The binder covered a surface of the bacterial assimilatory nitrite reductase [NAD(P)H] small subunit where three stretches of chain meet: a short helix bearing a tryptophan, a strand and loop carrying charged side chains, and a turn presenting an alanine and a tyrosine. The binder itself was a helical miniprotein of 88 residues. All structures and binding effects here are model predictions, and experiments might show something different.

Target sequence: MSATVSTAALVKTRSVALGSLWQIPLGEGRVFTIGERSFAVFRARDGGVHATDPFCPHRQGPLADGLVGAGTVTCPFHGFRFDLRTGCAIGHDCPPIGTYRVSVDAYGDIHLHLE

Starting binder: SGFSLKQKKEIVKKMKEFVKENKKKLLKAGVSEKELKEFLKEFEKKVFEGSAEEGPAFAIQFFATVDSKEIDRKMQELINEFRELEKQ

Here is the predicted structure of the unmutated complex.
Amino acid sequence: MSATVSTAALVKTRSVALGSLWQIPLGEGRVFTIGERSFAVFRARDGGVHATDPFCPHRQGPLADGLVGAGTVTCPFHGFRFDLRTGCAIGHDCPPIGTYRVSVDAYGDIHLHLE
Amino acid sequence: SGFSLKQKKEIVKKMKEFVKENKKKLLKAGVSEKELKEFLKEFEKKVFEGSAEEGPAFAIQFFATVDSKEIDRKMQELINEFRELEKQ
């Protein structure tokens, strides 16, 4: 281990293992809480795994309980639809939802990457 | 580092057995016989020609779109078997 630590070493990227993607049925979402923050994590019908804010910006609808499509989620309260990759509202004048980097490793475990 | 030739053969064998044993459920879930044959061909190529991660990752991507909790459970078991082989 080098005794010299660059300025870049003070900025940590944290990876949190959330467990197996198989715990989330196809077309469903689950809420994960890490510290004081919560995240909605979805197994979309296109097979992708996505992480977002847990609540719709309109009236705090629980996105994890929403209707999950091939790359979208529809909030269960008023039907606002969001792109899971970008967080942008689709067909609505609603603010975007936060999206967060996730990856699935070679063994199917989900990793949430926090900066 | 990675899988031995013997382990690669075992991985492909286990995947072929998985598809054979679950073919009826896979067909019912909307996966065609043509898709299964193409999957197995590409899976074998990735296992023998790619890095250790490529075969398992390709299988996960393929089966992640299958709407069957039983297939989900069995995939988790199969992937865990591949993980145990890598430790040897």

The binder faced the target with helix 3, helix 4 and the loop between them. Each mutant was made from, and compared with, the working design, meaning the best design up to that point.

## Mutant 1: D72→W

In helix 4 of the binder, D72 lay against the target's W22 and formed a salt bridge with its R43. With D72→W, the binder ended up binding far worse in the prediction, and the edit was dropped. The mutant could not be placed reliably on the target, so its contacts were unknown. Losing the charge that paired with arginine was a likely cause, perhaps compounded by the bulk of the indole ring.

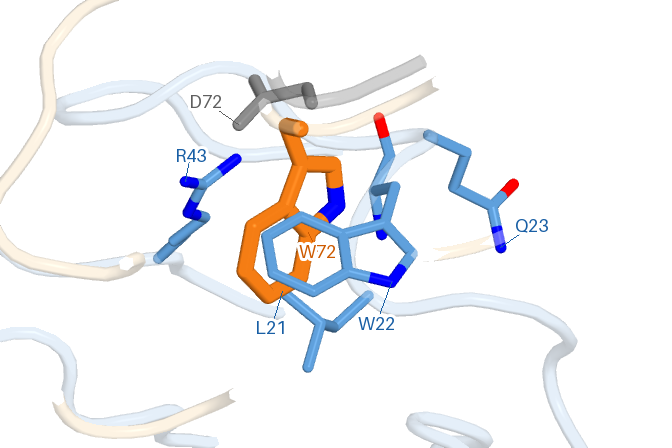
D72→W laid onto the earlier design's pose, with the old side chain in gray, the new one in orange, and target residues L21, W22, Q23 and R43 in blue. Dashes in these pictures mark polar contacts in a single prediction; the text goes by what most predictions agree on, which may be fewer bonds.

## Mutant 2: I60→F

The binder's I60, in helix 3, rested against target residues W22, A106 and Y107. The predicted effect of I60→F was unfavorable for binding, and isoleucine stayed. No dependable bound arrangement emerged. Phenylalanine is also hydrophobic, but its rigid ring may have needed more room than these target residues left.

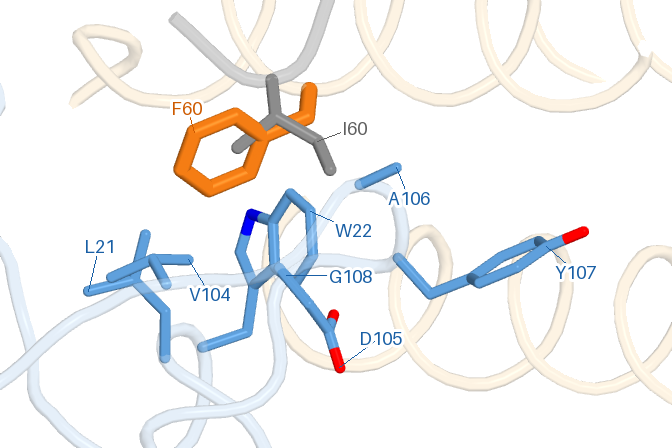
I60→F beside target residues L21, W22 and V104 through G108.

## Mutant 3: I60→L

I60→L exchanged the same isoleucine, with its contacts to the target's W22, A106 and Y107, for an isomer. When assessed, the mutant was predicted to underperform the working design by a wide margin, and it was set aside. Its position on the target was too uncertain to read contacts from. Leucine branches one carbon farther from the backbone than isoleucine, which suggested that shape mattered here even at equal size.

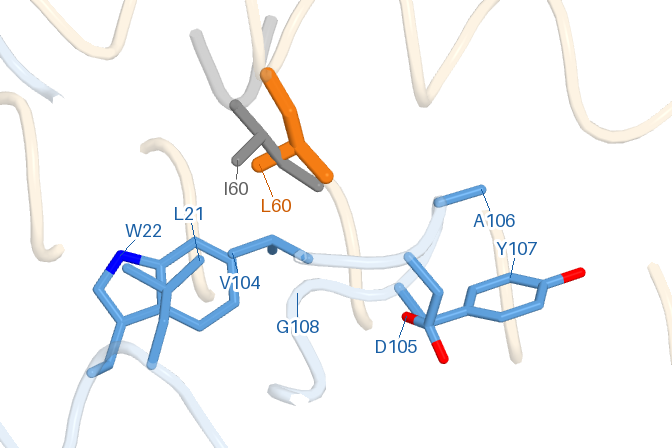
I60→L with the target's L21, W22 and the stretch from V104 to G108.

## Mutant 4: F63→Q

F63, in binder helix 3, only grazed the target's W22 and R43. The F63→Q mutant was built from the working design and was predicted to be much the weaker binder, so phenylalanine remained. The model gave no trustworthy placement for it, and the light original contacts did not explain so large a loss. The ring may have supported the binder's own fold or sheltered the target's tryptophan in a way that polar glutamine could not.

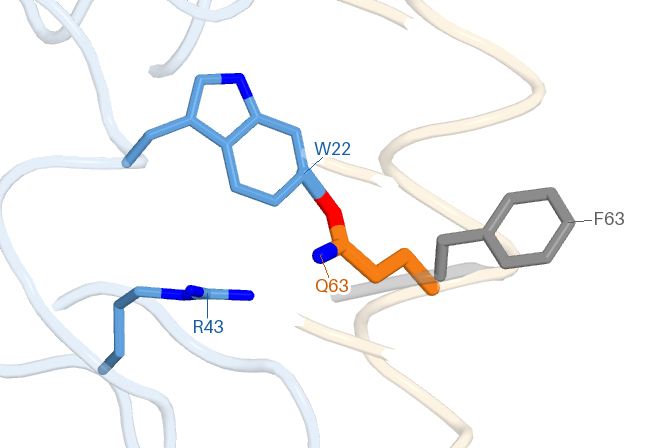
F63→Q near target residues W22 and R43.

## Mutant 5: P56→M

P56→M replaced a proline in binder helix 3 that made only glancing contact with the target's A106. Predicted affinity for the target improved, and the edit entered the working design. M56 lay against both A106 and Y107 of the target, although the binder's T65 lost its contact with target D46. The longer, flexible side chain probably helped by covering nonpolar surface that proline could not reach. Removing a proline may also have steadied the helix.

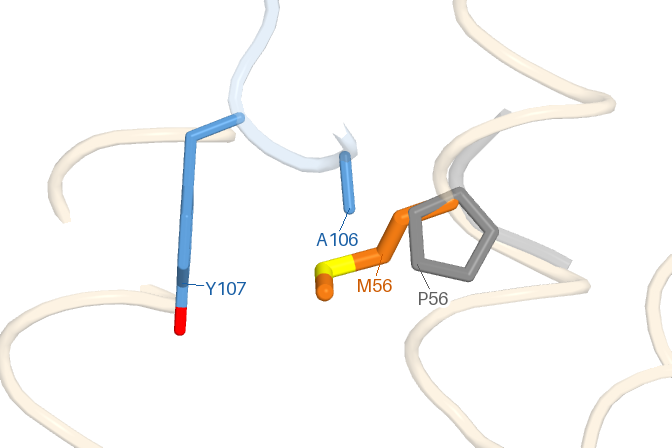
P56→M next to target residues A106 and Y107.

## Mutant 6: I60→L

I60→L was tried again with M56 in place. The binder's I60 now touched the target's G108 as well as W22, A106 and Y107. The binder ended up with worse predicted binding, and the edit was not kept. This time the contacts could be read: L60 still met W22, A106 and G108 but no longer reached Y107. Leucine had fallen short in two backgrounds, consistent with a site that suits a side chain branched close to the backbone.

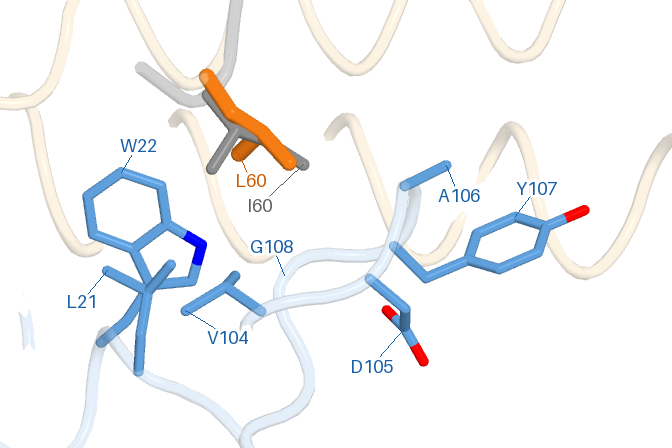
I60→L among target residues W22, A106, Y107, G108 and their neighbors.

## Mutant 7: I79→M

The binder's I79, in helix 4, sat against the target's Y107. The computed effect of I79→M was strongly favorable for binding, and it was carried forward alongside M56. M79 touched the same tyrosine, so no new partner accounted for the gain. Methionine's unbranched chain may have fitted the ring more closely, and its polarizable sulfur generally interacts well with aromatic side chains.

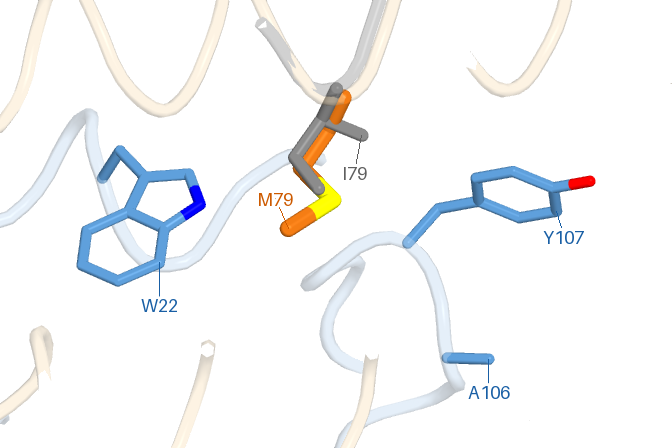
I79→M with target residues W22, A106 and Y107.

## Mutant 8: D72→A

D72→A cut back to a methyl group the binder aspartate that touched target W22 and paired with target R43. On assessment, the mutant fell far below the working design in predicted binding and was discarded. A72 still touched W22, but the salt bridge was gone. Elsewhere, the binder's I60 lost contact with target A106 and Y107, and its F63 with target W22. Since alanine adds no bulk, the missing charge pair was the likelier cause, and it may have helped seat helix 3 as well.

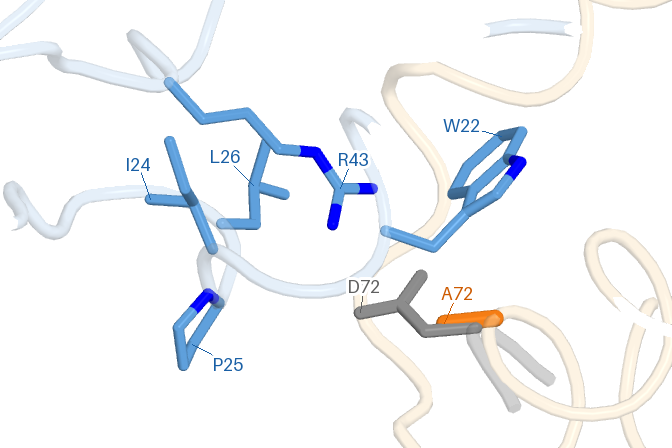
D72→A facing target residues W22, I24, P25, L26 and R43.

## Mutant 9: V66→E

V66, in the binder's connecting loop, made a backbone hydrogen bond to the target's R43. Built from the working design, the V66→E mutant was modelled as by far the weaker binder, and valine was retained. E66 kept the same hydrogen bond, so the contacts left the result unexplained. One possibility was that valine braced the loop against the rest of the binder, a role poorly suited to a charged side chain.

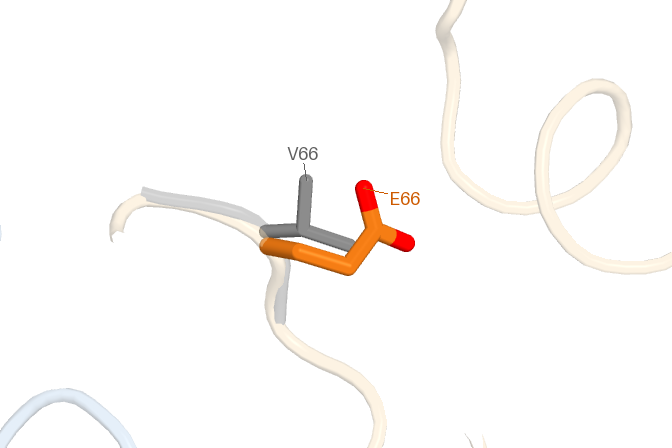
V66→E, with no target residue near enough to be drawn.

## Mutant 10: I60→V

I60→V removed one carbon from the binder side chain that touched target W22, A106, Y107 and G108. Predicted affinity improved, and V60 joined M56 and M79 in the working design.

Valine itself touched only W22 and G108, but its neighbors gained contacts. The binder's F63 formed backbone hydrogen bonds to target W22 and R43, and its A64 met target L21, while its E53 eased away from target A106. Valine keeps isoleucine's branch at the beta carbon in a smaller volume, which plausibly let helix 3 settle closer. That reading also fitted the losses with leucine and phenylalanine, both of which carry their bulk farther out.

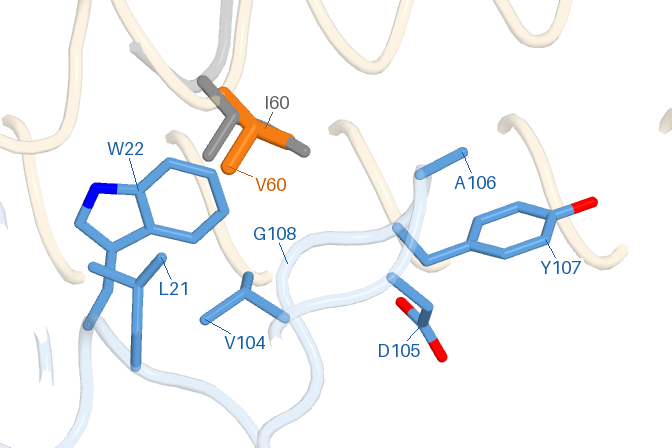
I60→V alongside target residues L21, W22 and V104 through G108.

## Mutant 11: A57→M

A57, in binder helix 3, just brushed the target's A106. With A57→M, the binder ended up with about the same predicted binding as before, and alanine stayed. M57 reached the target's D105. A nonpolar side chain probably gained little from lying against a charged aspartate.

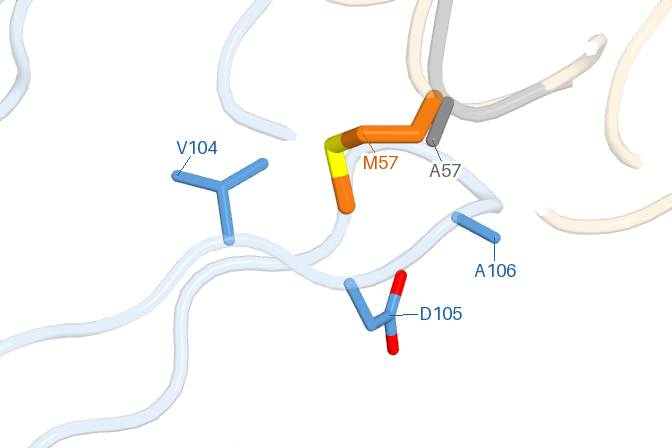
A57→M near target residues V104, D105 and A106.

## Mutant 12: Q76→M

The binder's Q76, in helix 4, lay against target S20 and W22 and formed a hydrogen bond to the backbone of W22. The predicted effect of Q76→M was neutral for binding, so the working design did not change. M76 gave up the hydrogen bond, kept both neighbors and added the target's Q23. The extra packing may have roughly repaid the lost polar interaction.

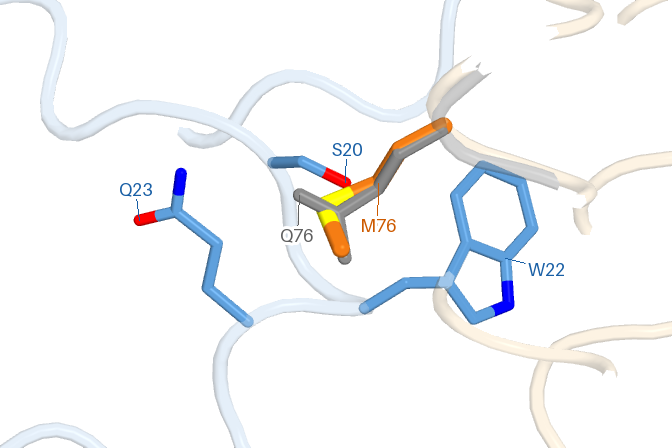
Q76→M beside target residues S20, W22 and Q23.

## Mutant 13: D72→Y

D72→Y put an aromatic ring in place of the binder aspartate, which still touched target W22 and bridged to target R43. Once assessed, the mutant was expected to underperform the working design badly, and it was rejected. Y72 lay against the target's W22, P25 and R43 and formed a hydrogen bond to the backbone of its L26.

The salt bridge was absent, however. The binder's F63 also lost its packing against target W22 and its backbone bond to target R43, and its A64 parted from target L21. The new local contacts apparently could not make up for the charge pair and the fit of helix 3.

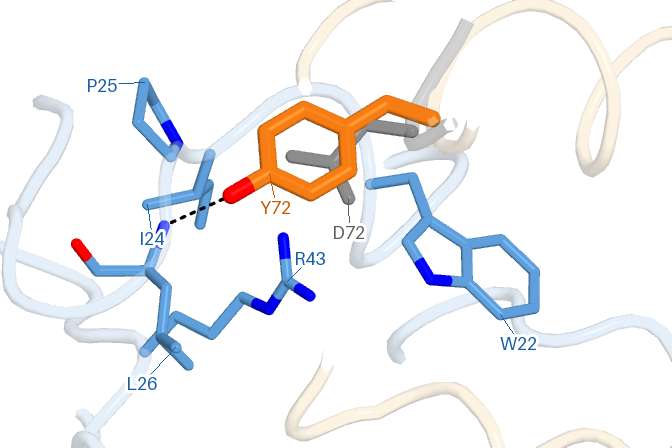
D72→Y among target residues W22, I24, P25, L26 and R43.

## Mutant 14: M79→R

In the working design, the binder's M79 now touched both W22 and Y107 of the target. The M79→R mutant built from it was predicted to be a much weaker binder, and methionine was kept. R79 contacted target S20, Y107 and D109 and formed a salt bridge with D109, but it no longer touched W22. The new ion pair probably could not offset the loss of nonpolar packing against the tryptophan and the cost of partly stripping water from a charged group.

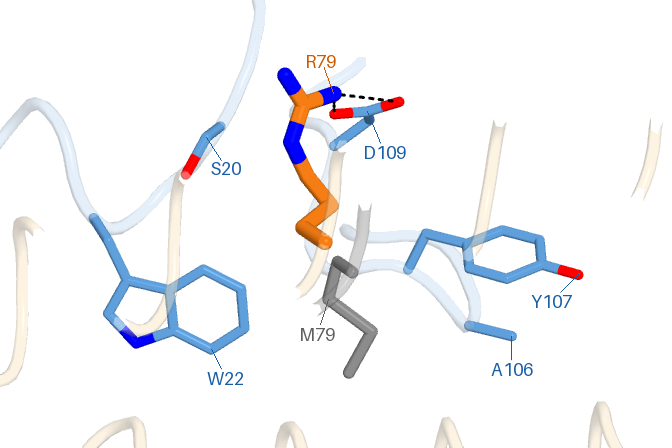
M79→R with target residues S20, W22, A106, Y107 and D109.

## Mutant 15: D72→V

D72→V exchanged the binder aspartate, beside target W22 and paired with target R43, for a nonpolar residue of similar size. Computed affinity worsened sharply, and aspartate remained. V72 kept the W22 contact without the salt bridge, and the binder's Q76 gained a hydrogen bond to target S20. The binder's F63 and A64 lost the same contacts as in the tyrosine mutant. Small, medium and large replacements had all fared poorly, pointing to the missing carboxylate as the shared cause.

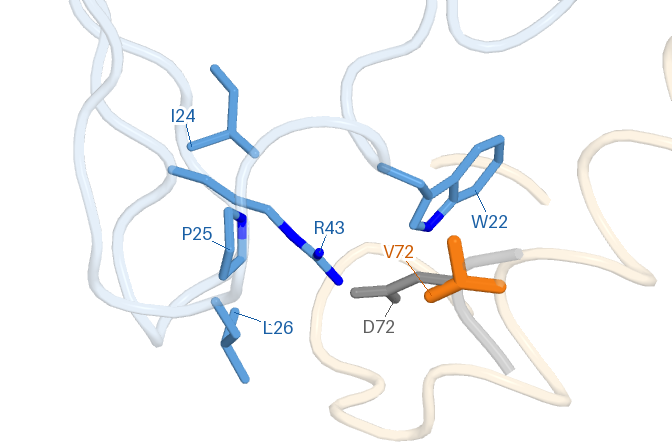
D72→V next to target residues W22, I24, P25, L26 and R43.

## Mutant 16: T65→V

T65, at the end of binder helix 3, was by now back in contact with the target's D46. As for T65→V, which swapped a hydroxyl for a methyl, the binder was predicted to bind about as well as before, and threonine stayed. V65 still touched D46, while the binder's A64 lost contact with target L21. The hydroxyl seemed to contribute little.

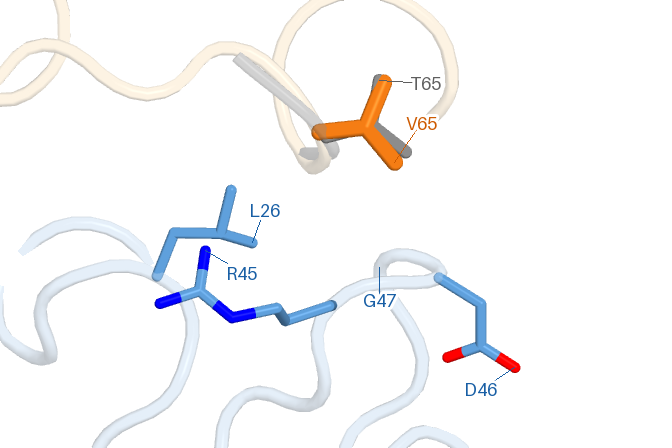
T65→V near target residues L26, R45, D46 and G47.

## Mutant 17: E53→P

E53→P changed a glutamate in binder helix 3 that now only skimmed the target's A106. The mutant was assessed as performing like the working design in predicted binding, and it was not adopted. P53 made the same faint contact. Proline often disrupts helices, but this position may have been early enough in the helix to accept it.

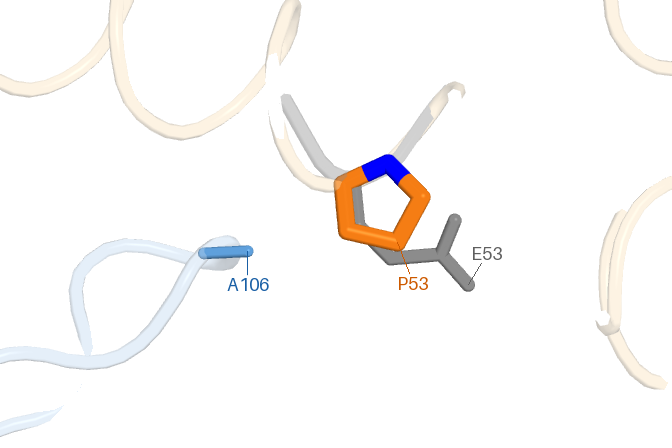
E53→P beside target residue A106.

## Mutant 18: T65→K

T65→K introduced a positive charge where the binder's threonine touched the target's D46. Predicted affinity was maintained, and the working design was left as it was. K65 made only marginal contact with target L26, R43, R45, D46 and G47, and formed no salt bridge. The nearby arginines may have offset any attraction to D46, though the similar result with valine suggested that this side chain simply mattered little.

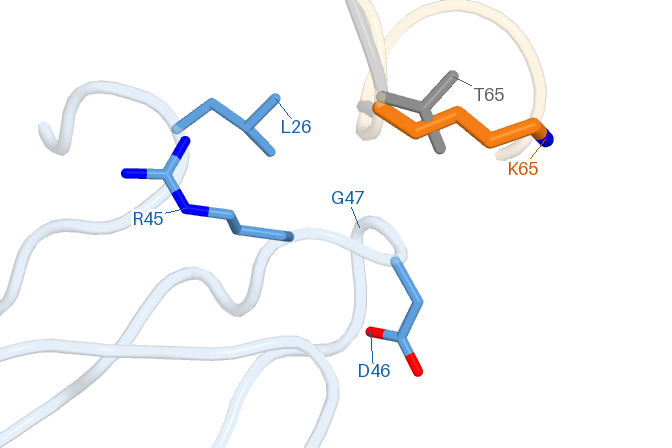
T65→K with target residues L26, R45, D46 and G47.

## The resulting design and what the target favors

The best design overall was mutant 10, which combined P56→M, I79→M and I60→V. It was predicted to bind far better than the starting binder, and its interface was modelled with confidence.

Final binder: SGFSLKQKKEIVKKMKEFVKENKKKLLKAGVSEKELKEFLKEFEKKVFEGSAEEGMAFAVQFFATVDSKEIDRKMQELMNEFRELEKQ

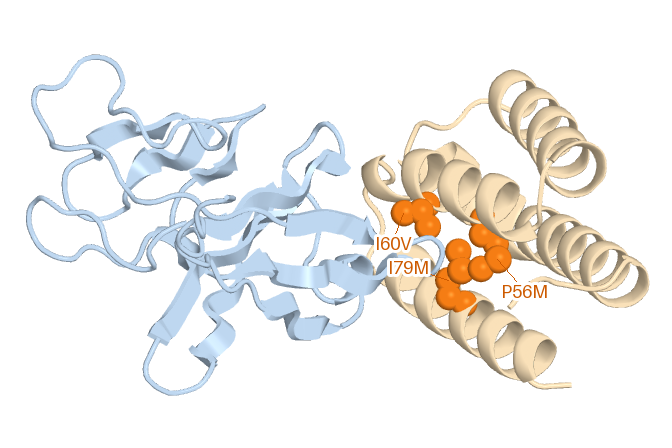
The whole final complex, with the target in pale blue, the binder in pale orange and the side chains that differ from the start as orange spheres.

The predictions favored a binder that surrounded the target's W22 and Y107 with well-fitted nonpolar side chains and gave its R43 polar partners. On the binder, that meant aspartate at 72 for the salt bridge, a small beta-branched valine at 60, methionine at 56 to reach target A106 and Y107, and methionine at 79 to span the two aromatic rings. The binder's F63, A64 and V66 all held target R43 through backbone hydrogen bonds. The hydrophobic side chains at 63 and 66 also looked worth preserving, though each was tested with only one replacement.

Other binder residues completed the modelled interface but were never varied. M75 touched target W22, D67 touched target L26, and K69 touched target P25. F82, R83 and E86 gathered around target Y107, with R83 also bridging to target D109. Binder positions 53, 57, 65 and 76 accepted the edits tried without a clear predicted gain or loss.

The predictions argued against removing the acid at binder position 72, placing leucine or phenylalanine at 60, or introducing glutamine at 63, glutamate at 66 or arginine at 79. Added contacts alone were a poor guide: tyrosine at 72 and arginine at 79 each touched more of the target and lowered predicted binding, whereas valine at 60 touched less and raised it.